The target was the RNA-binding protein KhpA from Acidobacteriota: MNFEAFVTDVLTPVLDHPEALRVEVKGEGRKMDVLIFAEPKDRGRIIGKGGRMISSLRTLAKAAGEKAGLNVSLELYDGDEPRER

The starting antibody Fv, numbered sequentially along each chain: VH: EVQLQESGPSLVKPSQTLSLTCSVTGDSITNDGWSWIRKFPGNKLEYMGYIFSSGYTYYHPSLKSRISITRDTSKNQYYLQLNSVTTEDTATYYCASKDGEVWGAGTTVTVSS VL: DIVLTQSPATLSVTPGDSVSLSCRASQSVNEVLHWYQQKSHESPRLLIKYASVRLSGIPSRFSGSGSGTDFTLSINSVETEDFGMYFCQQTLQGPRTFGGGTKLEIK

Computed backbone of the complex, before any changes:
């Protein structure tokens, strides 16, 4: 499963600034981390009313990961710039 | 059930480095994001920063030059390091899950000569 | 930084009263605003996330509403265990910020 492409394809049609969308995927063992970066004004749309959009994305990513034997975490970054790990 | 517990010194001298540990039980720290939050005298809360499940960090801009949040996955602990403290850093420090659903009990740190 | 202004600073009420706590943001945070309770000598407790979603285990007398810049936490029929501090928090845009708090106290 290409989680970067999956999230990008799902989100691009609903964002006002899809050119600012960046999806980073980091795998370690069975753990797969998906981190989403977006224009601040688009973060509300990614989250959705009551958090339902981001919750649905997490559920889909987790289900797809389980089929591949992966534990997938999906998060939306809310800072201005990513900090070095 | 996930539980968090802060540990570290209760007194730190000005210009020194404040170092705190958050011990996490009931889940692996690689499964979530984890934060440090402090409460000043006068009930003012400040979100200091967090570390993602991937290890990426976010820091409050006013602290960026002197804060570090790190983790040790083998010990299931994450850490706060705050350099060059002043009396203005006197606060109760909390560790918490990034979503705010689980908090430690807090540890009070006084910066004084 | 997004400033959250809570009002009133203090609410003095009798158990059984219904109250509303206000949180106003300096710019739109959409619905990405959360409400915490903190009682004396306790850590904060998340009550409401995303303006209106009550967490599991939170009594139904707590409800949240609002979007954009104006948000309300409502407590229908205050109980004695509800007295303490209430904070709003936004997490749409870093730095994540808290309001100054509202103290709910017994009249």
């Amino acid at each position: 499963m290409n989680f970067e492409a999956f999230v990008t394809d799902v989100l691009t049609p609903v964002l006002d600034h899809p050119e600012a969308l960046r999806v980073e995927v980091k795998g370690e063992g069975r753990k797969m981390d998906v981190l989403i970066f977006a224009e601040p004004k688009d973060r509300g749309r990614i989250i959705g009313k009551g958090g339902r959009m981001i919750s649905s994305l997490r559920t889909l990513a987790k289900a797809a990961g389980e089929k591949a034997g992966l534990n997938v975490s999906l998060e939306l970054y809310d800072g201005d710039e990513p900090r070095e790990r | 059930e996930v539980q968090l517990q802060e540990s570290g010194p209760s007194l730190v001298k000005p210009s020194q480095t404040l170092s705190l540990t958050c011990s996490v039980t009931g889940d692996s720290i690689t499964n979530d994001g984890w934060s440090w939050i402090r409460k000043f005298p006068g009930n003012k809360l400040e979100y200091m920063g967090y570390i993602f499940s991937s290890g990426y960090t976010y820091y409050h801009p006013s602290l960026k030059s002197r804060i570090s949040i790190t983790r040790d996955t083998s010990k299931n602990q994450y850490y706060l390091q705050l350099n060059s403290v002043t009396t203005e850093d006197t606060a109760t420090y909390y560790c918490a899950s990034k979503d705010g659903e689980v908090w430690g009990a807090g540890t009070t740190v006084t910066v004084s000569s | 930084d997004i400033v959250l202004t809570q009002s009133p600073a203090t609410l003095s009420v009798t158990p059984g009263d219904s109250v509303s706590l206000s949180c106003r943001a300096s710019q739109s945070v959409n619905e990405v605003l959360h409400w915490y309770q903190q009682k004396s000598h306790e850590s904060p407790r998340l009550l409401i996330k995303y303006a209106s979603v009550r967490l599991s285990g939170i009594p139904s007398r707590f409800s949240g509403s609002g979007s954009g810049t104006d948000f309300t936490l409502s407590i229908n029929s205050v109980e004695t265990e509800d007295f303490g501090m209430y904070f709003c928090q936004q997490t749409l845009q870093g730095p994540r910020t808290f309001g100054g708090g509202t103290k709910l106290e017994i009249k």

All structures and binding outcomes here are predictions, with no experimental measurement behind them.

## Candidate 1: heavy G55R, light Y50M/R96L

Heavy Gly55 in CDR-H2 grazed target Arg85, light Tyr50 in CDR-L2 lay against Ile47, Gly50 and Gly51, and light Arg96 in CDR-L3 formed a salt bridge with Asp78. The candidate scored far below the starting design, which remained the incumbent. Arg55 found no steady partner, Met50 lost Gly51, and Leu96 touched Asp78 without balancing its charge, a plausible contributor to the drop.

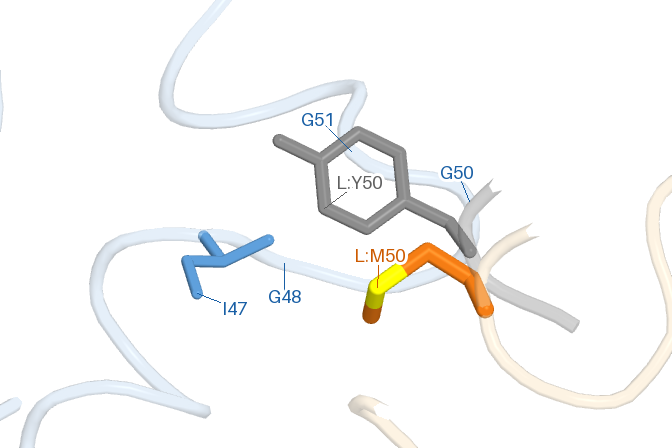
Light Y50M beside target Ile47, Gly50 and Gly51, with the old side chain gray, the new one orange and target residues blue. These views use one predicted model apiece and draw its polar contacts as dashes; a bond that most other predictions lack is treated as absent in the text.

## Candidate 2: heavy S54D, light E31M/L92R

Heavy Ser54 in CDR-H2 contacted target Lys26 and Asp33. Light Glu31 in CDR-L1 brushed Lys49 and Gly50, while light Leu92 in CDR-L3 rested on Arg43 and bonded to it through the backbone. The calculation strongly disfavored this set. No reliable binding geometry emerged, so repulsion of Asp54 by Asp33, or of Arg92 by Arg43, is only a conjecture.

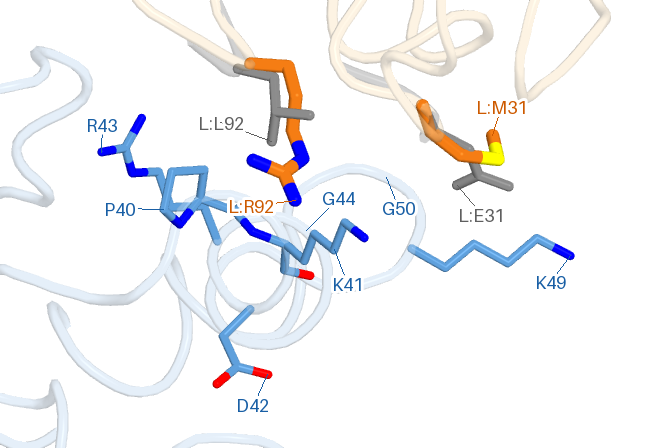
Light L92R/E31M, overlaid on the earlier pose, near target Arg43, Lys49 and Gly50.

## Candidate 3: heavy S54E/G55R/Y58S

In CDR-H2, Ser54 met target Lys26 and Asp33, Gly55 grazed Arg85, and Tyr58 covered Tyr77 and Gly79. Predicted binding was essentially unchanged, and the incumbent stayed. Glu54 had no stable contact, Arg55 approached the like-charged Lys26, and Ser58 kept only Tyr77. A new backbone hydrogen bond from heavy Thr57 to Tyr77 may have helped offset these losses.

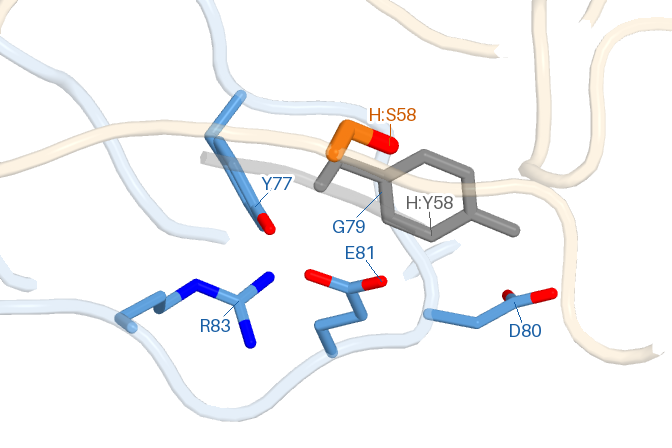
Heavy Y58S near target Tyr77 and Gly79.

## Candidate 4: light N30G

Asn30 in CDR-L1 only skimmed Gly44 in a target helix. The substitution scored above the incumbent and was carried forward. Gly30 made no steady contact, so the contacts do not explain the gain, although glycine may have let the loop settle more comfortably.

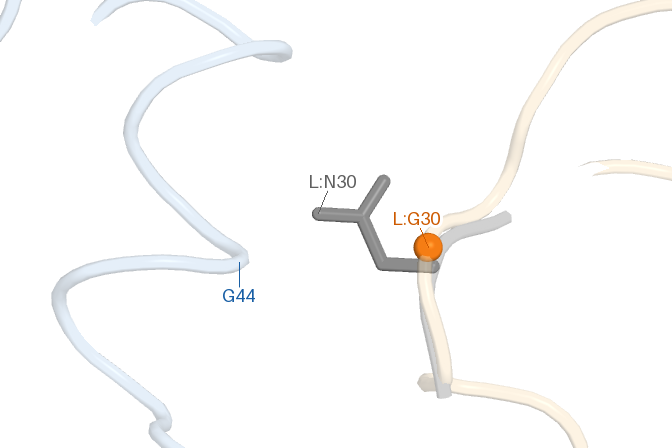
Light N30G beside target Gly44.

## Candidate 5: heavy G33R/F52L

Heavy Gly33 in CDR-H1 had no lasting contact, and Phe52 in CDR-H2 lay across target Leu35, Glu75 and Tyr77. Predicted binding was stronger, making this the incumbent. Arg33 formed a salt bridge with Glu75, replacing one from heavy Lys98, despite sitting near target Arg58. Leu52 fitted against Asp33 and Glu75, and heavy Thr30 and Asn31 engaged Lys31. The smaller leucine perhaps made room for the arginine, but neither substitution was tested alone.

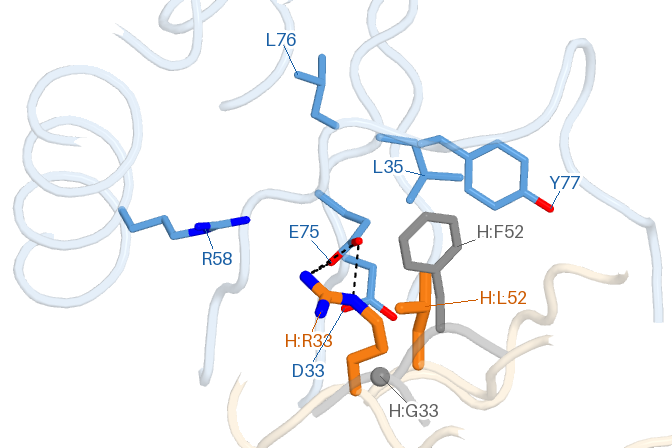
Heavy G33R/F52L near target Asp33, Leu35, Arg58, Glu75 and Tyr77.

## Candidate 6: heavy Y56F, light E31R/Y50F

Heavy Tyr56 in CDR-H2 spanned target Lys26, Leu35, Tyr77 and Pro82 through Glu84. Light Glu31 now paired with Lys49, and light Tyr50 covered Ile47, Gly50 and Gly51. This combination fell far below the incumbent. Phe50 preserved its contacts, Phe56 shifted away from Lys26 and Pro82, and Arg31 lost the salt bridge. Reversing the charge beside a lysine probably cost something.

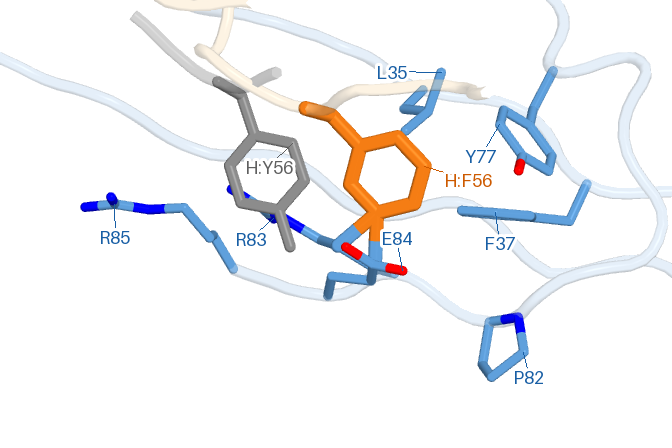
Heavy Y56F among target Leu35, Phe37, Tyr77 and Arg83.

## Candidate 7: heavy S53Q

Ser53 in CDR-H2 made a backbone hydrogen bond to Asp33 on a target strand. The candidate scored level with the incumbent and was not kept. Gln53 bonded instead to the backbones of Met32 and Asn71 and leaned on Ser73, apparently an even exchange.

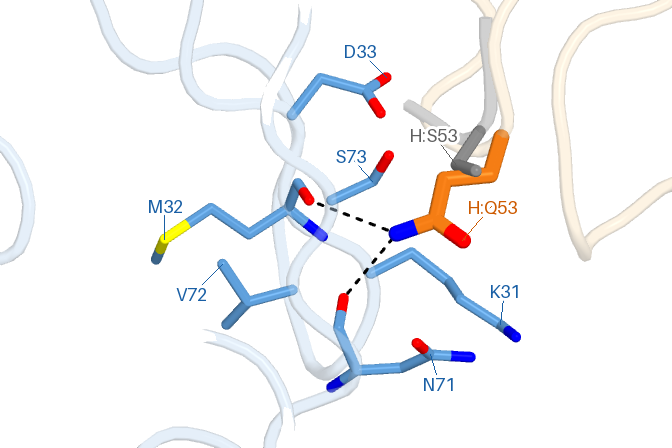
Heavy S53Q near target Met32, Asp33, Asn71 and Ser73.

## Candidate 8: heavy S53K/Y58S

Heavy Ser53 bonded to target Asp33, while Tyr58 stretched over the Tyr77–Gly79 loop. Predicted binding was much weaker. The pose shifted, Lys53 hardly reached Asp33 or Ser73, and Ser58 retained only Tyr77. Because Y58S had appeared in a neutral combination earlier, lysine or the changed surroundings may have mattered more than loss of the ring alone.

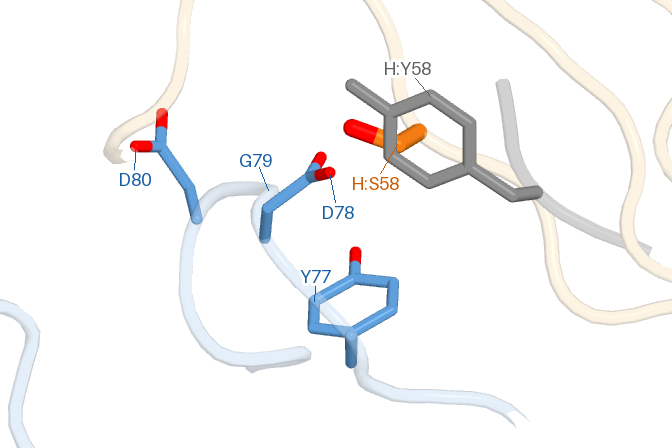
Heavy Y58S beside target Tyr77, Asp78 and Gly79.

## Candidate 9: heavy Y50D/S54N, light R96V

Heavy Tyr50 in CDR-H2 hydrogen-bonded to target Asp78, which light Arg96 also held by a salt bridge. Heavy Ser54 nestled against Lys26 and Gly27 and bonded to Asp33. The calculation disfavored the candidate. Asp50 disengaged, Val96 scarcely met Asp78, and Asn54 bonded to Lys26 instead of Asp33. Heavy Arg33 picked up Asp78, but seemingly could not make up for its former partners.

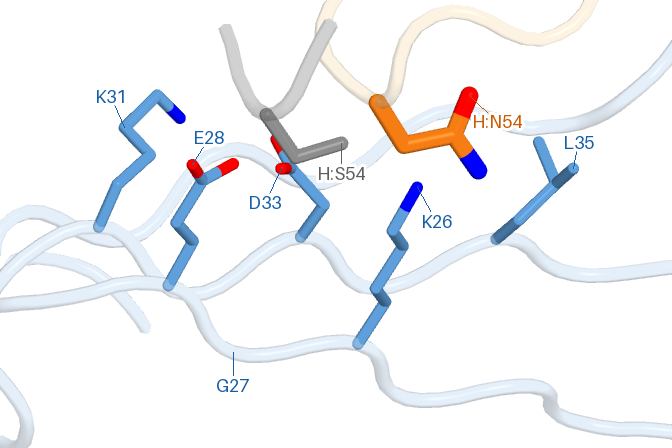
Heavy S54N near target Lys26, Gly27 and Asp33.

## Candidate 10: heavy S54E/Y56F, light L92I

Heavy Ser54 bonded to target Asp33, heavy Tyr56 covered a broad patch including Leu35 and Tyr77, and light Leu92 rested on Arg43. The result scored far below the incumbent. Glu54 touched Asp33 without bonding to it, Phe56 kept only Lys26 and Glu84, and Ile92 held Arg43 through the backbone alone. These scattered losses may have added up.

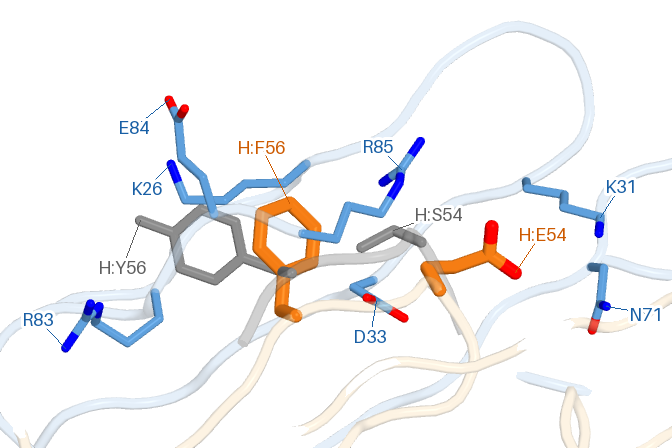
Heavy S54E/Y56F near target Lys26, Lys31, Asp33, Glu84 and Arg85.

## Candidate 11: heavy S53Q, light T91Y

Heavy Ser53 bonded to target Asp33, and light Thr91 in CDR-L3 lay just within reach of Asp78. Predicted binding weakened sharply. Gln53 bonded to Ser73, while Tyr91 merely brushed Arg43. Since S53Q alone had been neutral, the tyrosine was the likelier cause, perhaps because its bulk disturbed the surrounding loops.

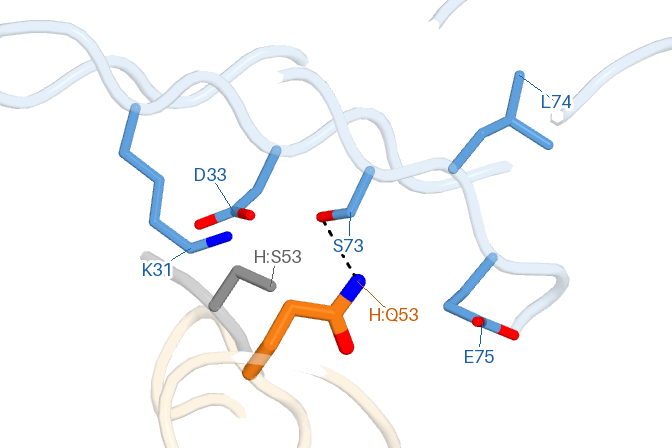
Heavy S53Q near target Asp33 and Ser73.

## Candidate 12: heavy Y58Q, light L92D

Heavy Tyr58 lay along target Tyr77–Gly79, and light Leu92 held Arg43. The pair scored below the incumbent. Gln58 reached only Tyr77, and Asp92 made glancing contacts with no salt bridge to Arg43. An opposite charge nearby apparently did not compensate for the lost packing.

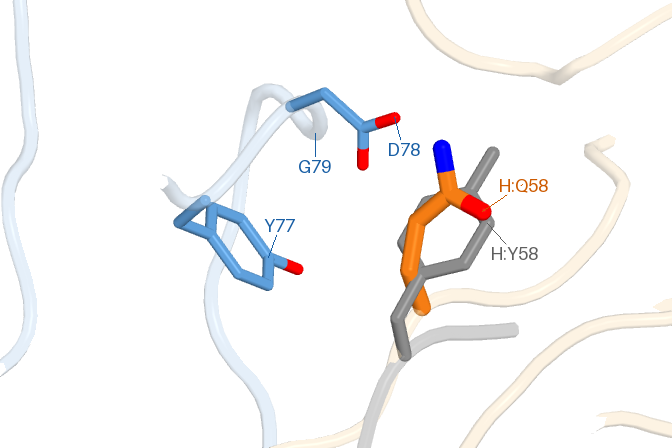
Heavy Y58Q beside target Tyr77, Asp78 and Gly79, with the earlier binder overlaid on the new pose.

## Candidate 13: light R96Y

Light Arg96 lay against target Asp78 and formed a salt bridge with it. Tyrosine was disfavored by the calculation. It still touched and hydrogen-bonded to Asp78, which suggests that a neutral donor served this carboxylate less well than a positive charge.

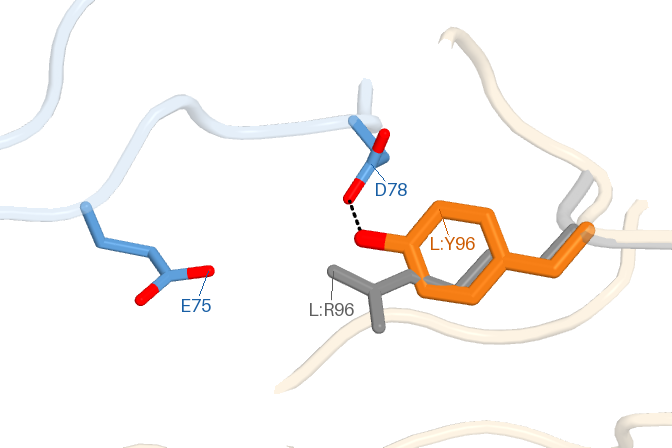
Light R96Y near target Glu75 and Asp78.

## Candidate 14: heavy S53Y

Heavy Ser53 contacted target Asp33 through a backbone hydrogen bond. With tyrosine, predicted binding was far weaker. Tyr53 kept that bond and reached Glu28 and Lys31, but heavy Asn31 lost its bond to Lys31, and heavy Leu52 left Asp33 and Glu75. The ring probably gained its contacts at its neighbors' expense.

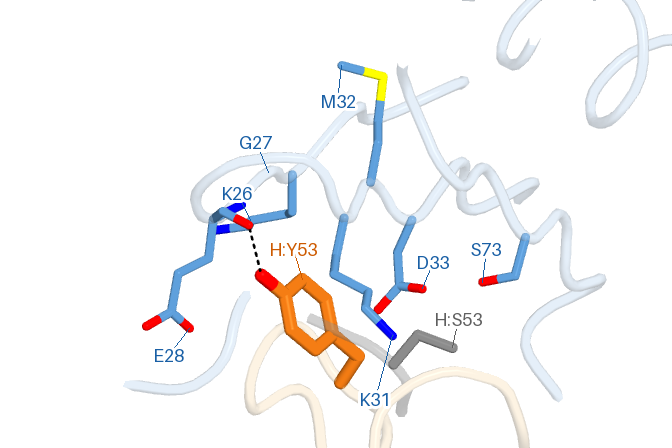
Heavy S53Y among target Glu28, Lys31 and Asp33.

## Candidate 15: light R96K

The salt bridge from light Arg96 to target Asp78 was again at stake. The calculation showed no real preference, and arginine stayed. Lys96 preserved both the packing and the salt bridge, suggesting that charge mattered more here than arginine's particular shape.

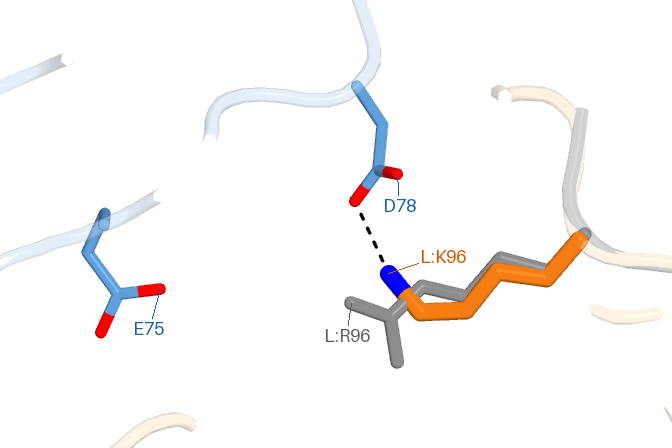
Light R96K near target Glu75 and Asp78.

## Candidate 16: heavy D32N/S53Q/G55R

Heavy Asp32 in CDR-H1 and Gly55 in CDR-H2 had no steady contacts, while Ser53 bonded to target Asp33. The candidate scored above the incumbent and replaced it. Asn32 remained unengaged, Gln53 kept the backbone bond, and Arg55 formed a salt bridge with Glu28. Heavy Lys98 in CDR-H3 regained its bridge to Glu75, possibly helped by removal of the Asp32 charge. Credit cannot be divided, and Arg55 had missed Glu28 in earlier combinations.

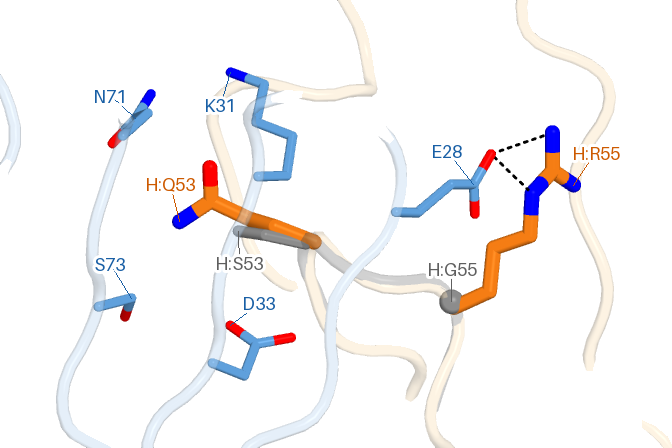
Heavy S53Q/G55R near target Glu28, Lys31 and Asp33.

## Candidate 17: heavy L52S, light Y50S

Heavy Leu52 sat against target Asp33 and Glu75, and light Tyr50 covered Ile47, Gly50 and Gly51. The calculation heavily disfavored the two serines. It found no dependable pose, so the new contacts are unknown, though shrinking both side chains plausibly removed support from two separate patches.

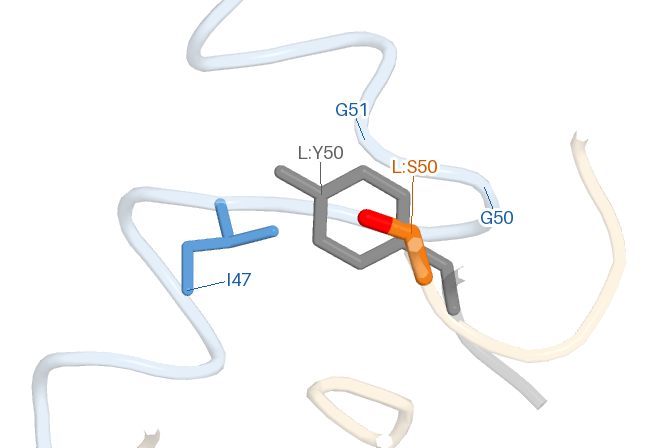
Light Y50S near target Ile47, Gly50 and Gly51.

## Candidate 18: heavy S54F/R55N

Heavy Ser54 fitted against target Lys26 and Gly27 and bonded to Asp33, while Arg55 paired with Glu28. This candidate scored far below the incumbent. The pose moved, Phe54 touched Lys26, Glu28 and Asp33 without hydrogen bonds, and Asn55 found no partner. Crowding and the lost salt bridge may both have contributed.

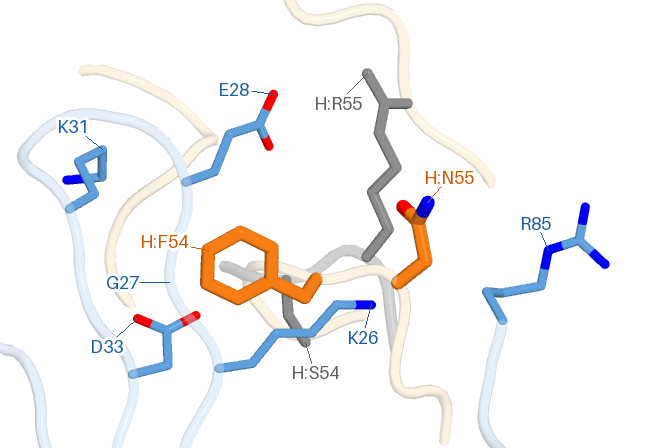
Heavy S54F/R55N near target Lys26, Glu28 and Asp33, with the earlier binder overlaid on the new pose.

## What the predictions favor

Candidate 16 was the best overall, carrying heavy D32N/G33R/F52L/S53Q/G55R and light N30G. Its modelled interface was confident, and its predicted binding was far stronger than the starting design's.

Final sequence: VH: EVQLQESGPSLVKPSQTLSLTCSVTGDSITNNRWSWIRKFPGNKLEYMGYILQSRYTYYHPSLKSRISITRDTSKNQYYLQLNSVTTEDTATYYCASKDGEVWGAGTTVTVSS VL: DIVLTQSPATLSVTPGDSVSLSCRASQSVGEVLHWYQQKSHESPRLLIKYASVRLSGIPSRFSGSGSGTDFTLSINSVETEDFGMYFCQQTLQGPRTFGGGTKLEIK

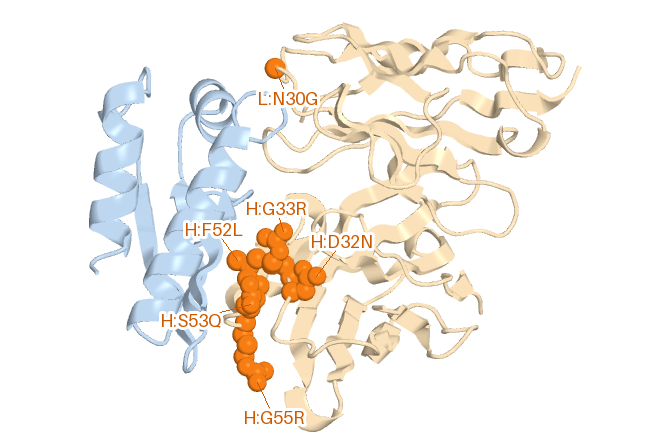
The final complex, with the target pale blue, the binder pale orange and side chains that differ from the start as orange spheres.

The predictions favor positive side chains facing the target's acidic residues: heavy Arg33 and Lys98 at Glu75, heavy Arg55 at Glu28, and arginine or lysine at light 96 for Asp78, supported by hydrogen bonds from heavy Tyr50. Target Lys49 is matched by an acid, light Glu31.

Around these pairs, the favored design keeps broad rings at heavy 56 and 58 over Leu35 and the Tyr77 loop, and at light 50 over Ile47 and the adjacent glycines. Leucines at heavy 52 and light 92 cover Asp33, Glu75 and Arg43. Small, polar heavy Ser54 suits Asp33, heavy 53 accepts serine or glutamine, and glycine is preferred to asparagine at light 30.

The calculations argue against tyrosine at heavy 53 and probably light 91, against removing the charge at light 96, and against shrinking heavy 52 and light 50 together. Most other preferences rest on combined substitutions and are less certain.